The starting design is a nanobody that rests its CDR2 loop against a strand of its target, the UPF0102 protein DDZ73_16365 from Pseudomonadota.

Target sequence: MKRRPPGSHHWSEDIAAEFLQRQGLVLLLRNYRSRTGEIDLIMIDGQTLVFIEVKQRRDSQFGRPEEAVSRAKQAKLRRTAASYLQRHDRLQSRPCRFDVVAITGSPHAPDCRWIQNAFH

Starting nanobody, numbered sequentially along the chain: EVQLVESGGGLVQPGGSLRLSCAASGFTFSDGVMSWVRQAPGKGLEWIGRIYLGGFTEYNPSLQSLVTISRDNSKNTLYLQMNSLRAEDTATYYCARAGDDTEGPAYWGQGTTVTVSS

Predicted starting complex, target first:
Amino acid sequence: MKRRPPGSHHWSEDIAAEFLQRQGLVLLLRNYRSRTGEIDLIMIDGQTLVFIEVKQRRDSQFGRPEEAVSRAKQAKLRRTAASYLQRHDRLQSRPCRFDVVAITGSPHAPDCRWIQNAFH
Amino acid sequence: EVQLVESGGGLVQPGGSLRLSCAASGFTFSDGVMSWVRQAPGKGLEWIGRIYLGGFTEYNPSLQSLVTISRDNSKNTLYLQMNSLRAEDTATYYCARAGDDTEGPAYWGQGTTVTVSS
Repeated sequence: MKRRPPGSHHWSEDIAAEFLQRQGLVLLLRNYRSRTGEIDLIMIDGQTLVFIEVKQRRDSQFGRPEEAVSRAKQAKLRRTAASYLQRHDRLQSRPCRFDVVAITGSPHAPDCRWIQNAFH
Repeated sequence: EVQLVESGGGLVQPGGSLRLSCAASGFTFSDGVMSWVRQAPGKGLEWIGRIYLGGFTEYNPSLQSLVTISRDNSKNTLYLQMNSLRAEDTATYYCARAGDDTEGPAYWGQGTTVTVSS
């Protein structure tokens, strides 16, 4: 499997970021990496710091349980978010949440499903 | 390779304003957290502030009223607006890009010098 170049991101992440920005969220970072894991998008929604997992789904699998983030992935996301907050004193006092954006369809005809507070 | 080139420095009178620019190349500018840092003659580095991908900014509290950081992703350019300049603002001003796993500077420009005459 060929790895994508450093700093690159999947088209679904671009679409999710654009969708969420239209909802009023402000983008902080894409593809944040630490030794514990990776977060697809970090954004601000008013006072809330939002950590976002972007999932791509096939149309024939609409509504399937794999839209949910596995417990192992949730734990990894929590650890990675904690690492981010440890390094960003000015953001530590903000409330936080974890959201999922599920993307189906094609790059020029995408469908976005936004699940706020997908897990804790 | 990452290249950052500052411009817009020069001599300015106290109370004046100046806008510095930083032209960026060698990376996807819209994915970079960008910073301004300055160094007065004989002094250490002083962090001015940073700007995130969507335009959210953080500033050194001691400079917050004097500076505004902005970016134009379509021009791959970072800006520093400085107002009400004082002699103590005389410094070399650097733009910087954060590394992949940090917001601290990892790539630096060569700097542009601002002199505020007393």

The binder's Leu53 lies across target residues Leu27 to Arg30, and the backbones of Leu53 and Gly54 hydrogen-bond to that strand. Binder residues Val33, Tyr52 and Phe56 together cover the target's hydrophobic Leu28, Leu29, Ile44 and Leu91. Asp31 in CDR1 forms a salt bridge with target Arg30, while CDR3 hydrogen-bonds to Arg87 and His88.

All structures and outcomes here come from computer predictions of the interface, not from measurements. Each trial makes swaps in the parent sequence, meaning the best design so far, and is compared with it.

Trial 1, p.Gly32Tyr/p.Asp101Gly, ranks far higher and becomes the parent sequence. Binder position 32 has no steady target contact before or after. Asp101 had a backbone hydrogen bond to target Arg87, whereas Gly101 only skims the stretch from Leu29 to Arg33. The binder's Glu103 gains contact with target Leu29 and a hydrogen bond to Tyr84, so CDR3 may settle differently, though neither swap can be credited alone.

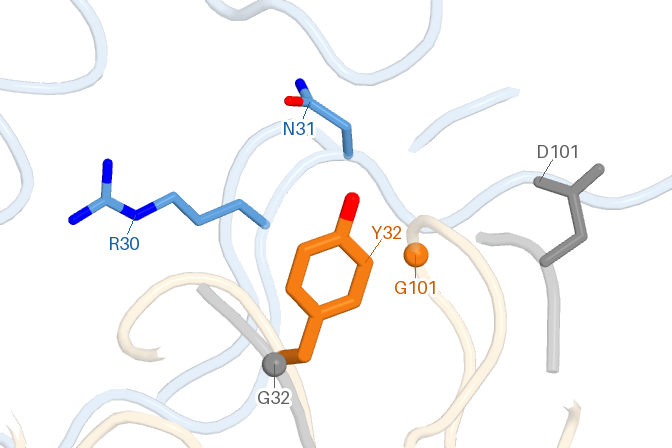
Swaps p.Gly32Tyr/p.Asp101Gly near target Arg30 and Asn31, with the old binder laid onto the new pose, old side chains gray, new ones orange and target residues blue. Dashes in these pictures mark polar contacts in a single prediction; the text goes by what most predictions agree on, which may be fewer bonds.

Trial 2 makes p.Asp31Trp/p.Asp100His, which is predicted to be helpful and is carried forward. The binder's Asp31 by now only grazes target His9 and Arg30, while Trp31 lies against Arg30, a pairing that suits a broad aromatic ring. His100 replaces faint contact with target Pro6 and Gly7 with packing and a hydrogen bond at Asn31. Either swap could supply the gain.

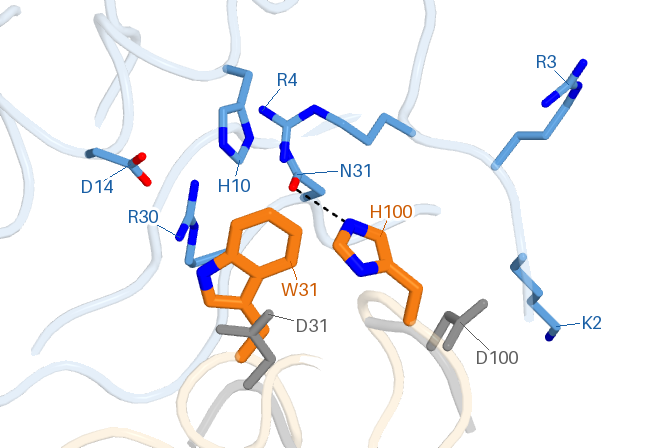
Swaps p.Asp31Trp/p.Asp100His among target residues including His10, Arg30 and Asn31.

In trial 3, p.His100Thr/p.Glu103Ser is expected to reduce affinity sharply. Neither shorter side chain keeps a steady hold on the target. Position 100 loses Asn31, and position 103 loses its packing and its hydrogen bonds to Tyr84 and His88. A new contact between binder Phe56 and target Arg94 apparently cannot compensate.

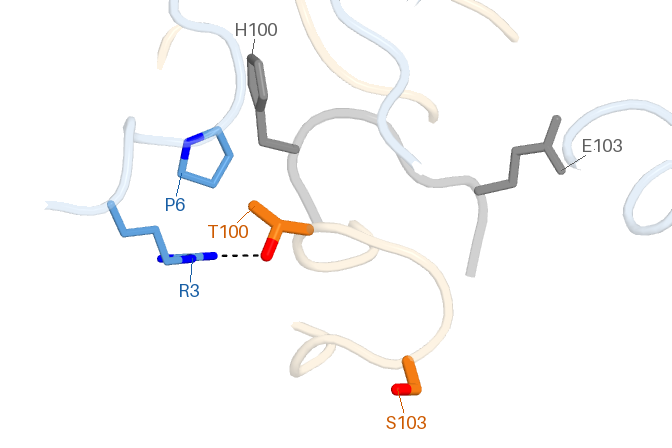
Swaps p.His100Thr/p.Glu103Ser with target Arg3 and Pro6, the old binder laid onto the new pose.

Trial 4, p.Trp31Gln/p.Tyr52Met, is predicted to be very damaging. The parent sequence sets Trp31 against target Arg30 and Tyr52 against target Leu28. Flexible chains may be poor substitutes for these flat rings, but the variant cannot be placed reliably, so its contacts are unknown.

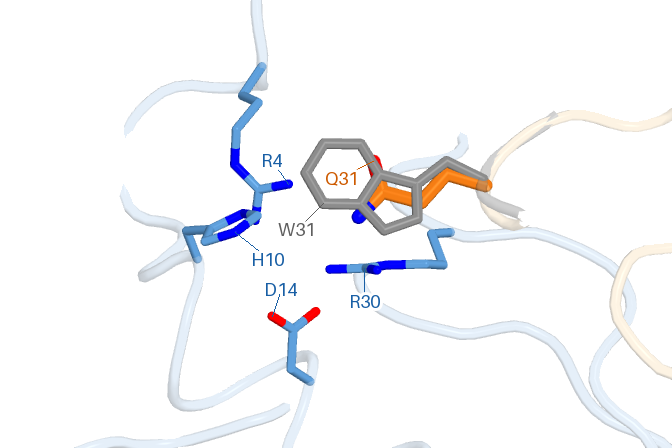
Swap p.Trp31Gln laid onto the earlier pose, near target His10 and Arg30.

With p.Gly54Leu/p.Tyr107Val, trial 5 ranks far lower and yields no trustworthy binding arrangement. The binder's Gly54 shares a backbone hydrogen bond with target Leu27, while Tyr107 has no lasting target contact. Suspicion therefore falls on position 54, where a side chain could crowd the two backbones.

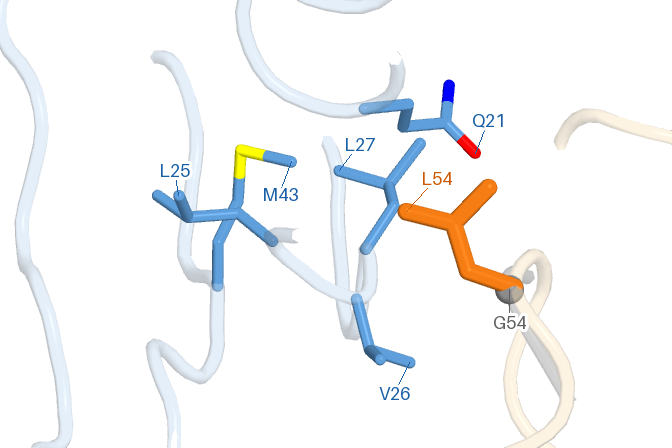
Swap p.Gly54Leu laid onto the earlier pose, beside target Val26 and Leu27.

Trial 6 introduces p.Gly54Val/p.Thr102Ser and is predicted to be very harmful. The binder's Thr102 only brushes target Leu29, so it has little contact to lose. The variant's placement is uncertain, but branched valine may resist a backbone shape that glycine adopts easily.

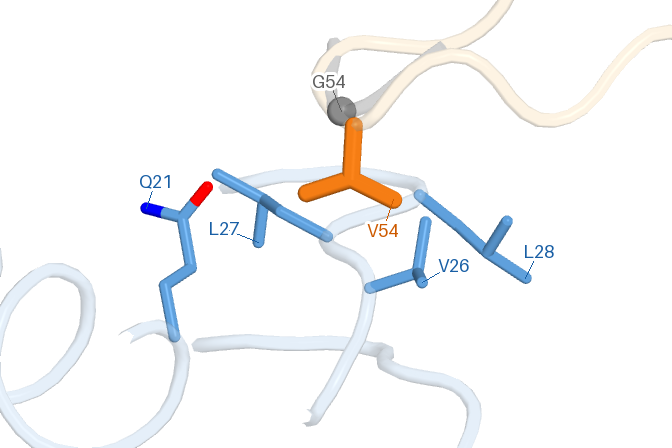
Swap p.Gly54Val laid onto the earlier pose, with target Val26, Leu27 and Leu28.

For p.Leu53Trp/p.Glu103His in trial 7, the expectation is greatly reduced affinity, and no dependable complex emerges. Tryptophan may be too bulky for Leu53's seat on the target strand. Histidine may also fail to reproduce Glu103's hydrogen bonds to target Tyr84 and His88.

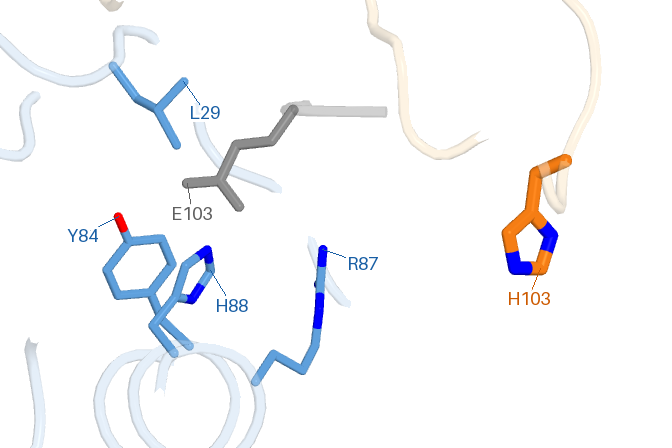
Swap p.Glu103His laid onto the earlier pose, near target Tyr84, Arg87 and His88.

Trial 8, p.Gly54Leu/p.Glu58Ala, ranks far below the parent sequence, with its position on the target unresolved. The binder's Glu58 had only light contact with target His88, Arg90 and Leu91. Replacing Gly54 fares badly with three different partner swaps, suggesting that its backbone bond to target Leu27 depends on glycine.

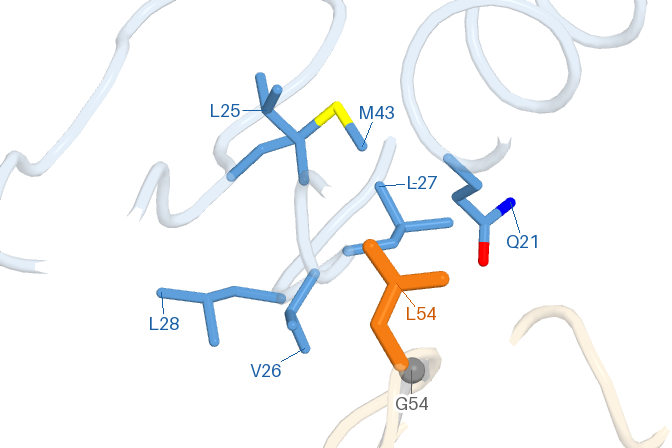
Swap p.Gly54Leu laid onto the earlier pose, alongside target Leu25 to Leu28.

In trial 9, p.Tyr59Gln/p.Glu103Tyr is predicted to be harmful. Gln59 makes a backbone hydrogen bond to target Arg90, which Tyr59 hardly reached. Tyr103 rests on target Tyr84 and His88 and bonds to Arg87's backbone, and binder Tyr52 and Glu58 gain hydrogen bonds to His88. Glutamate's own bonds to Tyr84 and His88 are lost, however, and its charge may be worth more than these additions.

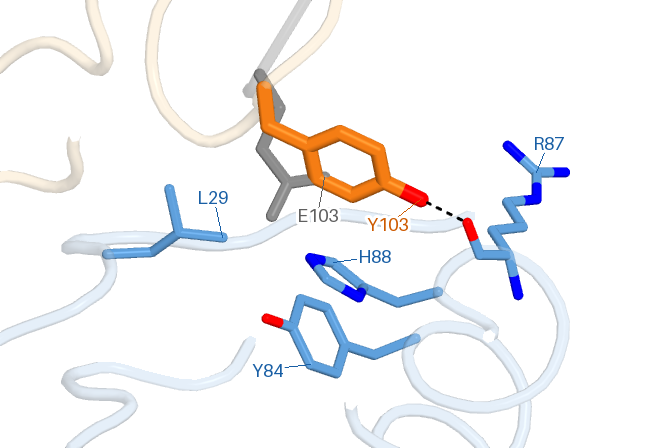
Swap p.Glu103Tyr with target Leu29, Tyr84, Arg87 and His88.

Trial 10 makes p.Leu53Val/p.Tyr59Glu and ranks far lower, without a credible docked structure. Valine is hydrophobic but shorter than leucine, and may not span target Leu27 to Arg30. The binder's Tyr59 only grazes target Arg90, though a new charge there could also matter.

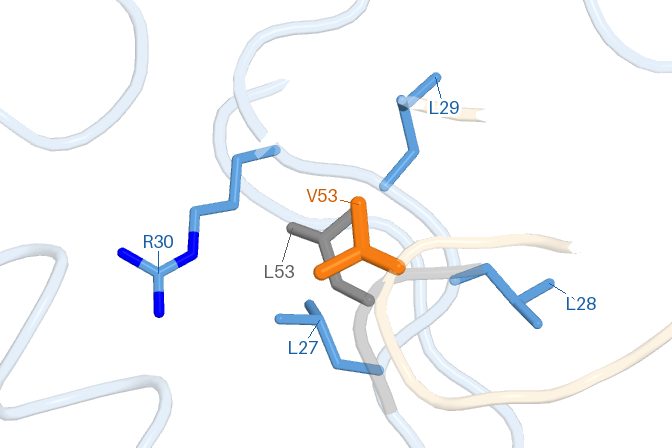
Swap p.Leu53Val beside target Leu27 to Arg30.

Trial 11, p.Leu53Val/p.Thr57Ile, is predicted to be strongly damaging, and its binding geometry is unclear. The binder's Thr57 has no persistent target contact. The swap shared with trial 10 is thus the likelier cause, hinting that the target strand needs leucine's reach.

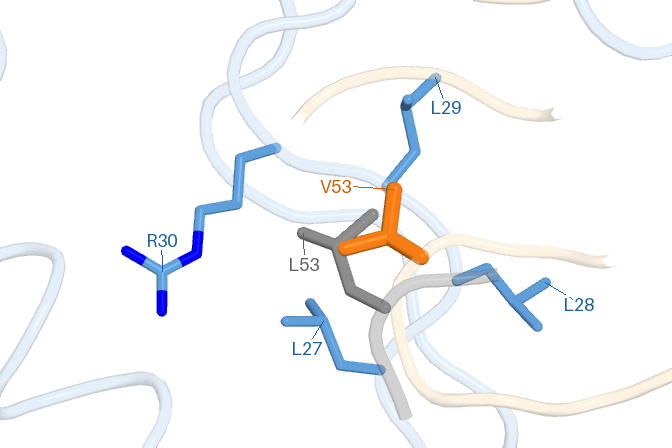
Swap p.Leu53Val with target Leu27, Leu28, Leu29 and Arg30.

The swaps of trial 12, p.Tyr52Phe/p.Glu58Leu, are expected to reduce affinity substantially and leave the complex ill-defined. Phenylalanine retains the ring that sat on target Leu28, and Glu58 had only glancing contacts. Losing the hydroxyl or the charge may matter, but the contacts do not explain so large a drop.

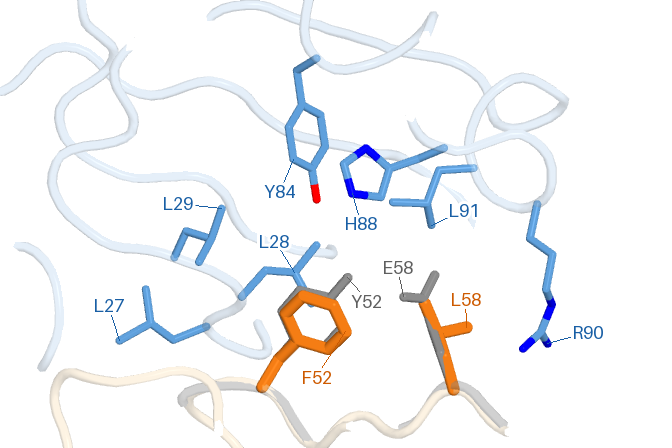
Swaps p.Tyr52Phe/p.Glu58Leu laid onto the earlier pose, near target Leu28, His88 and Arg90.

Trial 13 brings p.Leu53Phe/p.Tyr107Arg, which ranks far lower and cannot be positioned with any certainty. Since binder Tyr107 does not steadily engage the target, a plausible cause is that a rigid ring at position 53 fits the strand less well than leucine.

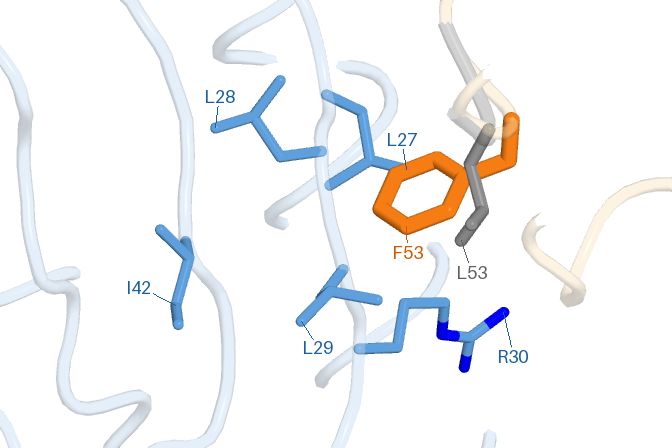
Swap p.Leu53Phe laid onto the earlier pose, with target Leu27 to Arg30 and Ile42.

In trial 14, p.Tyr52Ile/p.Phe56Asp is predicted to be highly harmful, and no reliable pose results. Both original rings cover target Leu28, and Phe56 also reaches Ile44 and Leu91. Aspartate would bring a charge to this oily patch, probably at a cost, while isoleucine removes the neighbouring ring.

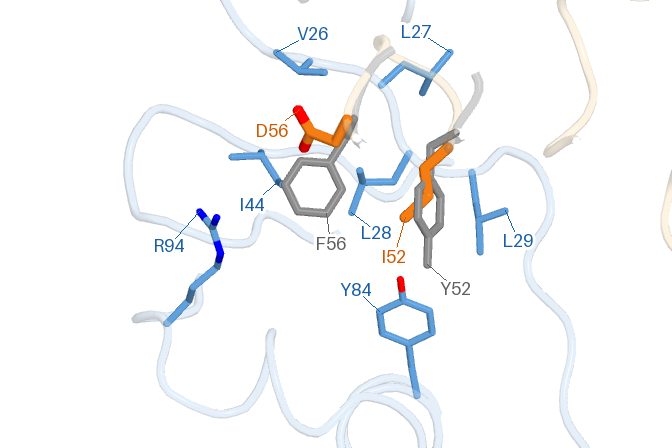
Swaps p.Tyr52Ile/p.Phe56Asp laid onto the earlier pose, near target Leu28, Ile44 and Arg94.

Trial 15, p.His100Asp/p.Gly104Asp, is expected to enhance affinity and becomes the parent sequence. Position 100 returns to aspartate, leaving target Asn31 to rest against Pro6. Where Gly104 had no steady contact, Asp104 forms a salt bridge with target Arg87. Elsewhere, binder Phe56 gains target Arg94 and Glu103 loses Leu29. The new charge pair is a plausible benefit, but the swaps are not tested separately.

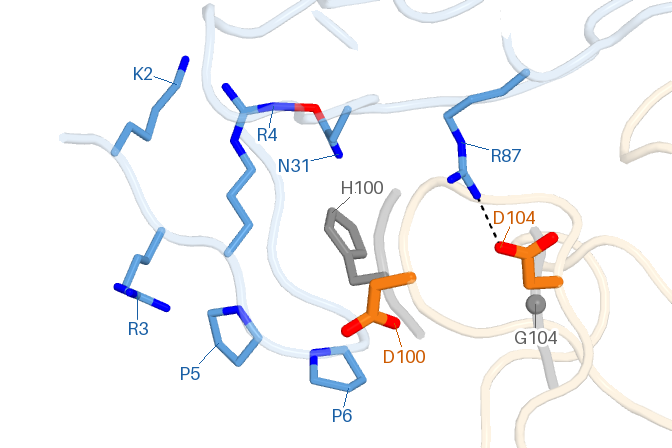
Swaps p.His100Asp/p.Gly104Asp among target residues including Pro6, Asn31 and Arg87.

With p.Trp31Asp/p.Leu53Ser, trial 16 ranks far lower. Asp31 trades tryptophan's packing against target His9 and Arg30 for a salt bridge to Arg30. Small, polar Ser53 keeps only Leu27 from the target stretch that leucine covered. Binder Glu103 regains target Leu29, but the lost packing probably outweighs both this and the salt bridge.

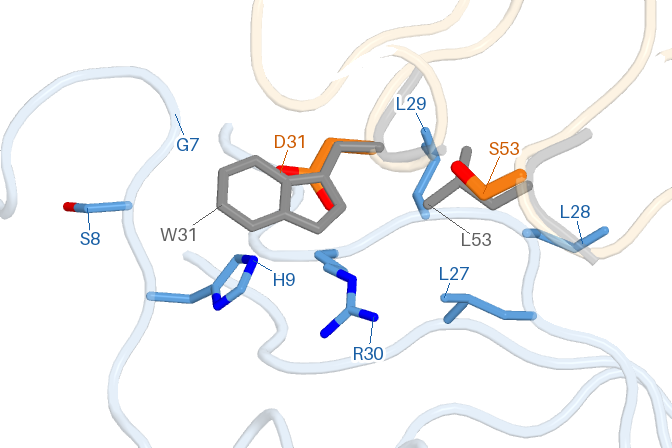
Swaps p.Trp31Asp/p.Leu53Ser with target His9 and Leu27 to Arg30.

The best design overall comes from trial 15 and ranks far above the start, with a confidently predicted interface. Its net changes are p.Asp31Trp/p.Gly32Tyr/p.Asp101Gly/p.Gly104Asp.

Final sequence: EVQLVESGGGLVQPGGSLRLSCAASGFTFSWYVMSWVRQAPGKGLEWIGRIYLGGFTEYNPSLQSLVTISRDNSKNTLYLQMNSLRAEDTATYYCARAGDGTEDPAYWGQGTTVTVSS

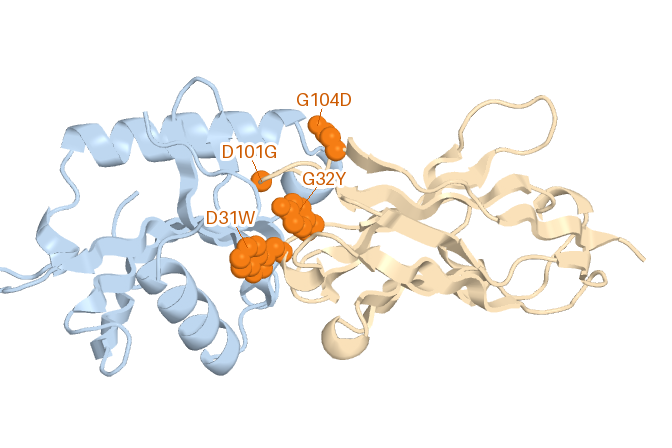
The whole final complex, with the target pale blue, the binder pale orange and side chains that differ from the start as orange spheres.

Against this target, the predictions favor a closely fitted, hydrophobic CDR2. That means leucine at binder position 53 to span target Leu27 to Arg30, and glycine at 54 for the backbone bond to Leu27. It also means Tyr52 and Phe56 over the patch around target Leu28, with Tyr52 also hydrogen-bonding to His88 in the final design.

Around that core, they favor a broad aromatic side chain at binder position 31 against target His9 and Arg30. In CDR3 they favor acids: Glu103 to hydrogen-bond with target Tyr84 and His88, and Asp104 to pair with Arg87. The binder's Trp47 and Arg50 add support at target Arg90 and His88, respectively. Tyr32 and Gly101 are best kept together, while position 100 appears to accept histidine or aspartate.

Because every trial pairs two swaps, these preferences are inferences. With that caution, the predictions argue against resizing Leu53, adding a side chain at 54, stripping the interface of its aromatic rings or replacing Glu103.